The target is a bacterial CRM domain-containing protein.

Target sequence: MPLTKNQTRYLRTLAHSLKPVVIVGQSGITKAVLDEIAGSLEHHELIKIKMHDAEREERSAMIKHVLQVTQAELVQVIGRIGIFYRRGEKARITLP

Starting antibody Fv, with heavy (HC) and light (LC) chains each numbered sequentially: VH: QVQLVQSGAEVKKPGASVKVSCKAFGYTFTSGAIHWVRQAPGQGLEWVGWINTSNGDTNYAQKFQGRVTMTRDTSISTAYMELSRLRSDDTAVYYCARNKPSLPVFDIWGQGTMVTVSS VL: DIQMTQSPSSVSASVGDRVTIACRASESIFSYLNWYQQRPGKAPQLLIYAASTLQSGVPSRFSGSGSGTDFTLTINSLQPEDFATYYCQQGDPLPLTFGGGTKLEIK

Folding the sequences together gives this model.
């Protein structure tokens, strides 16, 4: 289910102090990076990913790919930081 | 202007080695991986391998393992591919290509280097 | 290794026609499917990446679709400059593999 505006706002507040847990390498969002993202989402549910600078269309395509494969939700993009949420089996975050 | 410029055509005999260069212009060389792709005359495209231009790590297709070496010189923004123990079926155009920052796709290609192996 | 199968291997079409080219992966590659155009004697050029995203500067008559194992490149209103060979390529995992190519001939 998509996040509501209120849920997204709440997650942005929680993410403010987080540090990136995944840094994208020279090959971009590969399968290995996607597996790392999925594992981080399962462990933390809310994560920051540090990405490369890219043109708008490329970044949109990359984000779409991450969401499609991991089934996560996009919370926010700020510069080179993408913030993603996916509820884990042991829900650590209670959404409003 | 972002581009990759490769060294000129080579004619070699079987058993020799060839080293092709690929010089980057217009972007930070260490920000993107360099891949090598070859195309035999009248044939399709075949991936040879890649190099991480920042740290020098490489990955080669299995059929080239043991015969190919990829290196780079960051001081002159240049990647190299060396193929040894050449055979006639190594005759091909060899391309270098840059990986996009966010996705595993080749957005900039060199012009190609024809390597001909004949007795 | 992932096998990429393109069809047809060649096609003849007239200016203004709609042409479709199919590409099938031997296992799911999600949306890691790229399309390249190669004109005779030239290096390949990126057309479409991530299955459906147009590379900057590519005319809008080109489009891509699909996910998983089945992908299509479509050229609407074929132009004379579209005479070329088209390759699909799976972008991950390694080793990267290409389809066998589709040669488009304009009549």
């Amino acid at each position: 289910m998509p996040l509501t505006k209120n849920q997204t706002r709440y997650l942005r507040t929680l993410a403010h102090s987080l540090k990136p847990v995944v840094i994208v390498g020279q090959s971009g969002i590969t399968k290995a990076v996607l597996d790392e993202i999925a594992g981080s989402l399962e462990h933390h549910e809310l994560i920051k990913i540090k990405m490369h600078d890219a043109e708008r269309e490329e970044r949109s395509a990359m984000i779409k790919h991450v969401l499609q494969v991991t089934q996560a939700e996009l919370v926010q993009v700020i510069g080179r930081i993408g913030i993603f949420y996916r509820r884990g089996e042991k829900a650590r975050i209670t959404l409003p | 202007q972002v581009q990759l410029v490769q060294s000129g055509a080579e004619v070699k005999k079987p058993g020799a080695s060839v080293k092709v260069s690929c010089k980057a212009f217009g972007y930070t060389f260490t920000s993107g991986a360099i891949h090598w792709v070859r195309q035999a005359p009248g044939q399709g495209l075949e991936w040879v391998g890649w190099i991480n231009t920042s740290n020098g790590d490489t990955n080669y297709a299995q059929k080239f393992q043991g015969r190919v070496t990829m290196t780079r010189d960051t001081s002159i923004s240049t990647a190299y591919m060396e193929l040894s123990r050449l055979r006639s079926d190594d005759t091909a155009v060899y391309y270098c290509a840059r990986n996009k920052p966010s996705l595993p796709v080749f957005d900039i290609w060199g012009q190609g280097t024809m390597v001909t192996v004949s007795s | 290794d992932i096998q990429m199968t393109q069809s047809p291997s060649s096609v003849s079409a007239s200016v203004g026609d709609r042409v479709t080219i199919a590409c099938r992966a031997s296992e799911s590659i999600f949306s890691y499917l790229n399309w390249y155009q190669q004109r005779p004697g030239k290096a390949p050029q990126l057309l479409i990446y991530a299955a459906s995203t147009l590379q900057s500067g590519v005319p809008s008559r080109f489009s891509g679709s699909g996910s998983g194992t089945d992908f299509t490149l479509t050229i609407n209103s074929l132009q004379p400059e579209d005479f070329a060979t088209y390759y699909c390529q799976q972008g991950d995992p390694l080793p990267l593999t290409f389809g066998g190519g589709t040669k488009l001939e304009i009549k």

All structures and binding effects described here come from computation, not experiment.

## Design 1: HC Pro104

HC proline 104, which only grazes target Ser27 and Ile29, is changed to methionine. The design underperforms the starting Fv in silico and is set aside. No reliable bound model emerges, so contacts cannot explain the result, although the loop may depend on proline's rigidity.

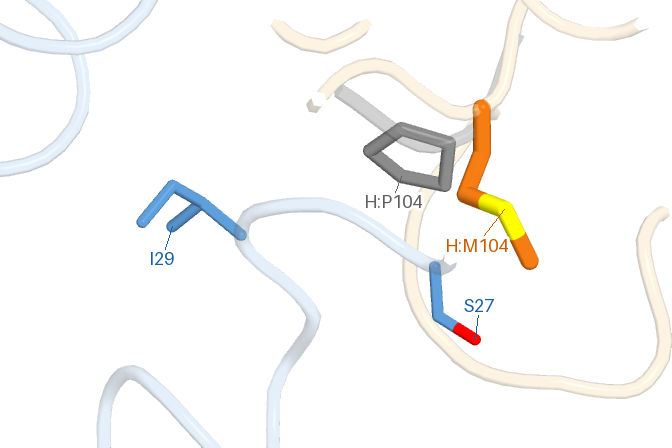
HC proline 104 to methionine beside target Ser27 and Ile29, with the old side chain gray, the new one orange and target residues blue. Dashes in these pictures mark polar contacts in a single prediction; the text goes by what most predictions agree on, which may be fewer bonds.

## Design 2: LC Tyr32

LC tyrosine 32 is changed to leucine. The tyrosine contacts target Ile29, Thr30, Leu34 and His65, hydrogen-bonding to His65 and the backbones of Ile29 and Thr30. Predicted affinity increases, and this design becomes the incumbent. Leucine retains only the His65 contact, while LC Pro93 now meets target Lys31. A smaller side chain may let the neighboring loops settle better, outweighing the lost hydrogen bonds.

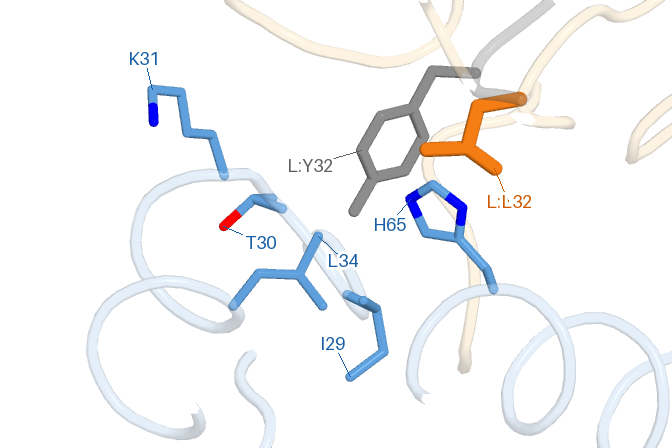
LC tyrosine 32 to leucine, with target Ile29, Thr30, Lys31, Leu34 and His65.

## Design 3: LC Pro93

The replacement is LC proline 93 to aspartate, at a CDR-L3 position resting against target Lys31. The calculation favors it, and it is carried forward. Aspartate keeps that contact and HC Ser102 gains a hydrogen bond to target Glu58, while LC Asp92 releases target Thr30 and Lys31. A negative charge near the lysine plausibly helps, though Asp93 forms no salt bridge in this model.

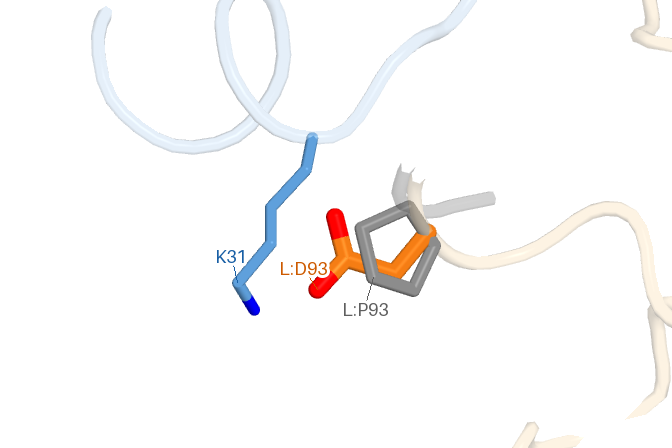
LC proline 93 to aspartate, with target Lys31.

## Design 4: HC Ser102

In CDR-H3, HC serine 102 is changed to leucine. The serine touches target Glu58 and Met62, hydrogen-bonds to Glu58 and pairs its backbone with that of Ile29. The replacement is predicted to strengthen binding and joins the incumbent.

Leucine preserves the backbone bonds and nestles among target Met51, His52, Ala54, Glu58, Arg59 and Met62. HC Leu103 gains a backbone hydrogen bond to Glu58, whose salt bridge with HC Lys100 is lost. Filling this partly hydrophobic pocket probably accounts for the gain.

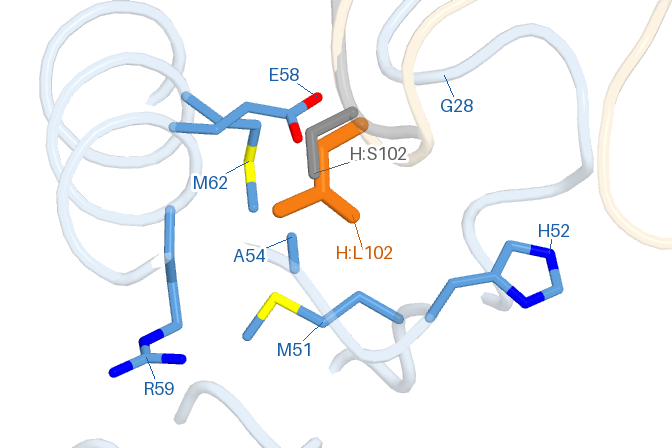
HC serine 102 to leucine, with target Met51, His52, Ala54, Glu58, Arg59 and Met62.

## Design 5: HC Ala33

HC alanine 33 in CDR-H1, which touches target Gln26 and hydrogen-bonds to it through the backbone, is changed to phenylalanine. Predicted affinity decreases sharply, so alanine stays. The complex cannot be modelled with confidence, and crowding by the large ring near Gln26 remains only a possible explanation.

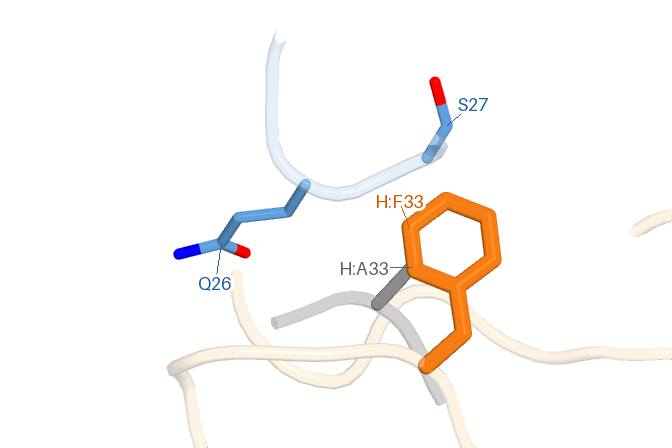
HC alanine 33 to phenylalanine, with target Gln26 and Ser27.

## Design 6: LC Asp92

LC aspartate 92, which in the incumbent forms a salt bridge with target Lys31, is changed to tyrosine. The design outperforms the incumbent in silico and takes its place. Tyrosine lies against target Lys31, Leu34 and His65 and makes a main-chain hydrogen bond with Lys31. CDR-H3 contacts also shift, with HC Lys100 regaining its salt bridge to target Glu58 as HC Leu102 loses touch with that residue. Broad aromatic contact with the target helices appears to be worth more than the aspartate's charge pair.

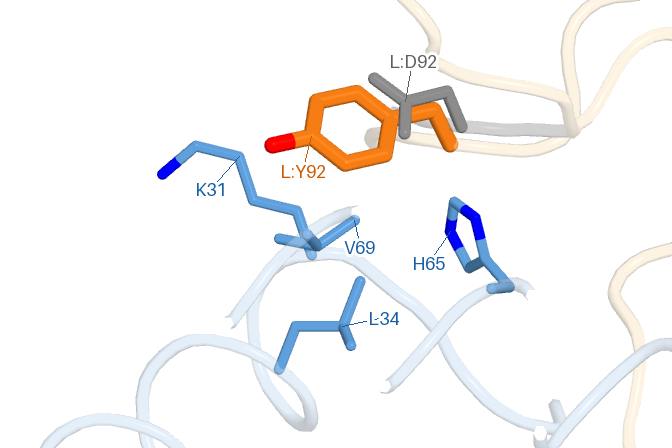
LC aspartate 92 to tyrosine, with target Lys31, Leu34, His65 and Val69.

## Design 7: HC Asn99

HC asparagine 99 is changed to histidine. The asparagine, in CDR-H3, touches target Ser27 and hydrogen-bonds to the Gln26 backbone. This replacement is favored by the calculation and retained. Histidine bonds to the backbones of both Gln26 and Ser27. HC Leu102 and Leu103 recover backbone bonds to target Glu58, while the HC Lys100 salt bridge disappears again. The imidazole ring may have a better reach and geometry for this target loop.

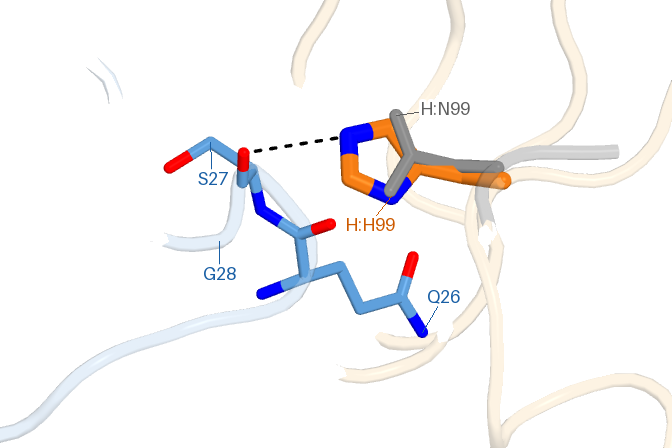
HC asparagine 99 to histidine, with target Gln26, Ser27 and Gly28.

## Design 8: LC Phe30

LC phenylalanine 30 in CDR-L1, which leans on the target helix at Gln68 and Val69, is changed to isoleucine. The replacement is predicted to weaken binding and is dropped. Isoleucine keeps both partners and also reaches target His65, so the contacts alone do not explain the loss. A flat ring may cover this surface better than a branched chain.

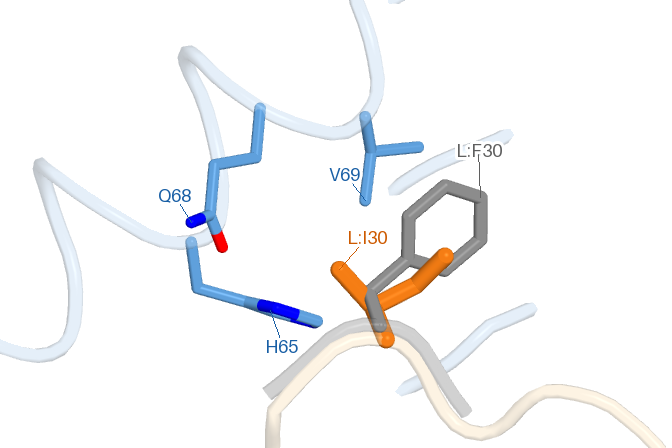
LC phenylalanine 30 to isoleucine, with target His65, Gln68 and Val69.

## Design 9: LC Tyr92

This design changes LC tyrosine 92 to asparagine, at the position contacting target Lys31, Leu34 and His65. Predicted affinity decreases, and tyrosine remains. Asparagine only brushes Lys31 and His65 and lacks the main-chain bond to Lys31. A new salt bridge from LC Asp93 to that lysine apparently cannot compensate, again suggesting that this patch rewards a large contact surface.

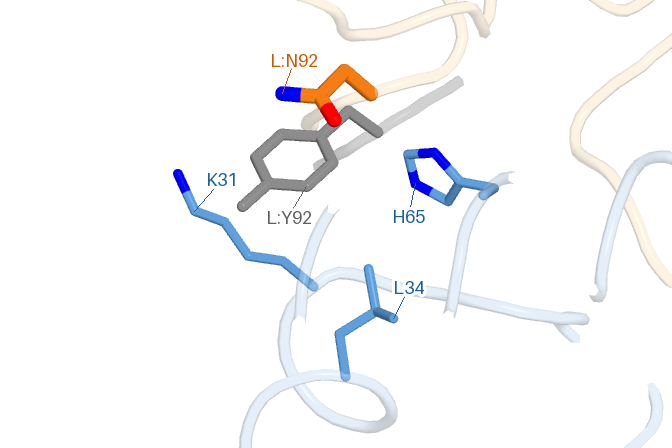
LC tyrosine 92 to asparagine, with target Lys31, Leu34 and His65.

## Design 10: HC Asn52

In CDR-H2, HC asparagine 52, which sits against target Gln26, is changed to glutamine. Predicted affinity is essentially unchanged, and the incumbent stands. Glutamine maintains the contact. HC Ser54 gains a hydrogen bond with Gln26 while HC Ala33 and His99 lose theirs, changes that may roughly cancel.

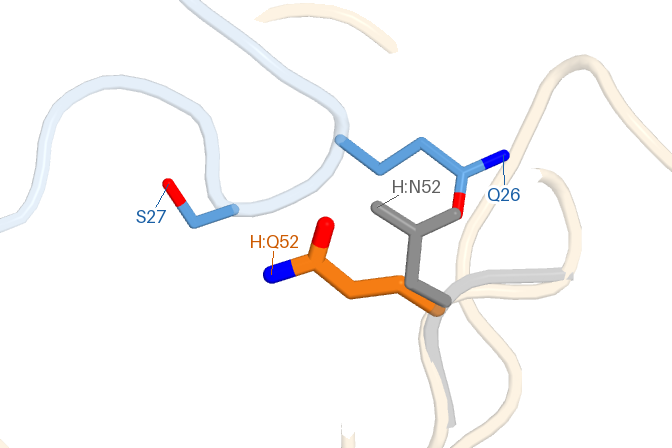
HC asparagine 52 to glutamine, with target Gln26 and Ser27.

## Design 11: HC Leu102

HC leucine 102, which occupies the pocket around target Met51, Ala54 and Met62, is changed to phenylalanine. The calculation strongly disfavors this design, and leucine is kept. The ring contacts the same pocket residues and extends to target Val24. However, HC residues 102 and 103 lose their backbone bonds to target Glu58, HC Pro104 leaves target Ile29, and HC Asp107 brings a like charge close to Glu58. The ring is probably too bulky to fit without displacing the loop.

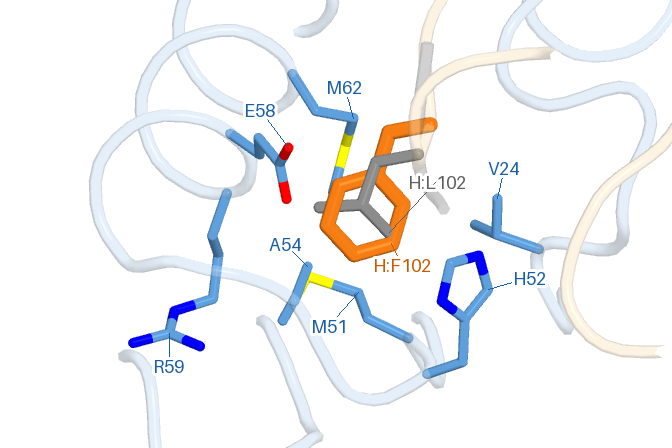
HC leucine 102 to phenylalanine, with target Val24, Met51, His52, Ala54, Glu58, Arg59 and Met62.

## Design 12: HC Asn52

HC asparagine 52, in contact with target Gln26, is now changed to threonine. The design performs about as well as the incumbent in silico and is not adopted. Threonine also touches Gln26, although HC Ala33 and His99 lose their hydrogen bonds to it. Together with the glutamine result, this suggests that several modest polar side chains serve similarly here.

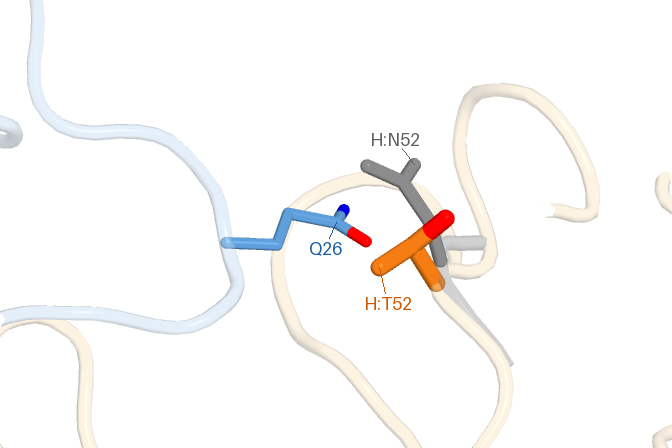
HC asparagine 52 to threonine, with target Gln26.

## Design 13: HC Ala33

HC alanine 33, whose backbone hydrogen-bonds to target Gln26, is changed to threonine. The calculation shows no clear preference, so alanine is retained. Threonine keeps the backbone bond and adds a side-chain hydrogen bond and close contact with Gln26. Meanwhile, HC His99 loses its bond to Gln26, and LC Tyr92 parts from target His65. The site seems to admit a small side chain, with local gains offset elsewhere.

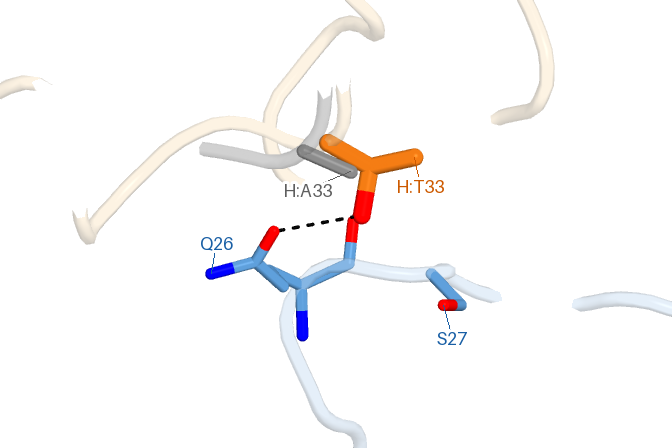
HC alanine 33 to threonine, with target Gln26 and Ser27.

## Design 14: HC Leu102

The replacement is HC leucine 102 to aspartate, where leucine contacts target Met51, His52, Ala54, Glu58, Arg59 and Met62. The design underperforms in silico, leaving the incumbent in place. Aspartate keeps the backbone bonds and hydrogen-bonds to His52, but its packing shrinks to His52 and Met62, and its carboxylate lies near Glu58. Charge repulsion and poorer hydrophobic filling likely outweigh the new bonds.

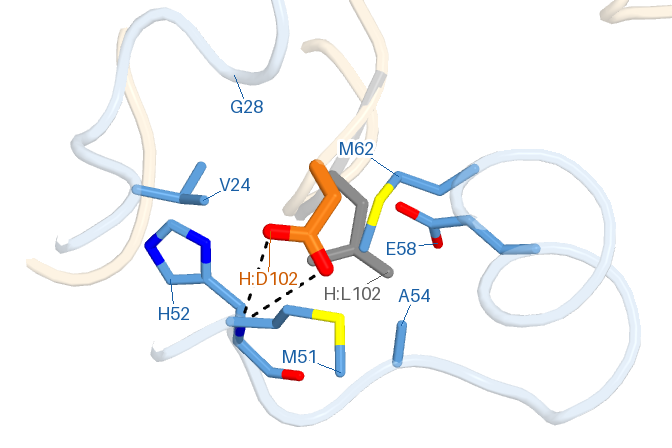
HC leucine 102 to aspartate, with target Met51, His52, Ala54, Glu58 and Met62.

## Design 15: HC His99

HC histidine 99, hydrogen-bonded to the backbones of target Gln26 and Ser27, is changed to tyrosine. Binding is predicted to weaken, and histidine stays. Tyrosine makes only glancing contact with these residues, and HC Leu102 loses its main-chain bond to target Ile29, although the salt bridge from HC Lys100 to target Glu58 returns. The longer side chain probably cannot place its polar group where asparagine or histidine can.

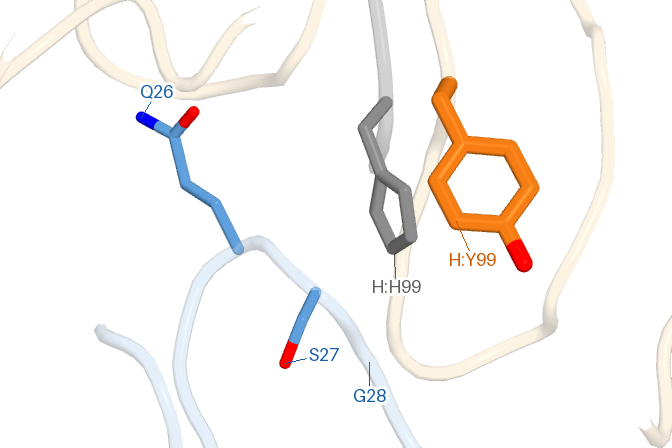
HC histidine 99 to tyrosine, with target Gln26, Ser27 and Gly28.

## Final design and target preferences

Design 7 is the best overall and far outperforms the starting Fv in silico. It combines HC asparagine 99 to histidine and serine 102 to leucine with LC tyrosine 32 to leucine, aspartate 92 to tyrosine and proline 93 to aspartate.

Final sequence: VH: QVQLVQSGAEVKKPGASVKVSCKAFGYTFTSGAIHWVRQAPGQGLEWVGWINTSNGDTNYAQKFQGRVTMTRDTSISTAYMELSRLRSDDTAVYYCARHKPLLPVFDIWGQGTMVTVSS VL: DIQMTQSPSSVSASVGDRVTIACRASESIFSLLNWYQQRPGKAPQLLIYAASTLQSGVPSRFSGSGSGTDFTLTINSLQPEDFATYYCQQGYDLPLTFGGGTKLEIK

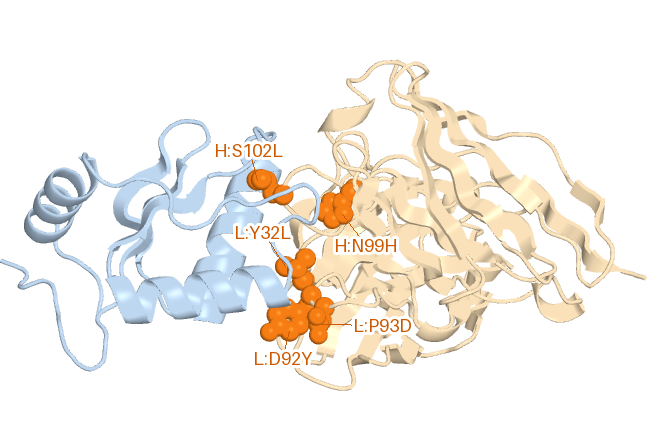
The final complex, with the target pale blue, the binder pale orange and side chains that differ from the start as orange spheres.

On the HC, the predictions favor a medium-sized aliphatic residue at 102, filling the pocket around target Met51 and Met62 while preserving backbone bonds to Ile29 and Glu58. They favor histidine at HC 99 to engage the backbone of target Gln26 and Ser27, a loop also held by HC Thr30, Ala33 and Thr53. HC 33 is best kept small and HC 104 as proline, whereas HC 52 accepts asparagine, glutamine or threonine.

On the LC, the predictions favor aromatic residues at 30 and 92 against the target helices, leucine at 32 beside target His65, and aspartate at 93 near target Lys31. They disfavor large aromatic rings at HC 33, 99 and 102, a negative charge at HC 102, and short polar side chains at LC 92. Overall, they reward side chains sized to their sites more consistently than added hydrogen bonds or salt bridges.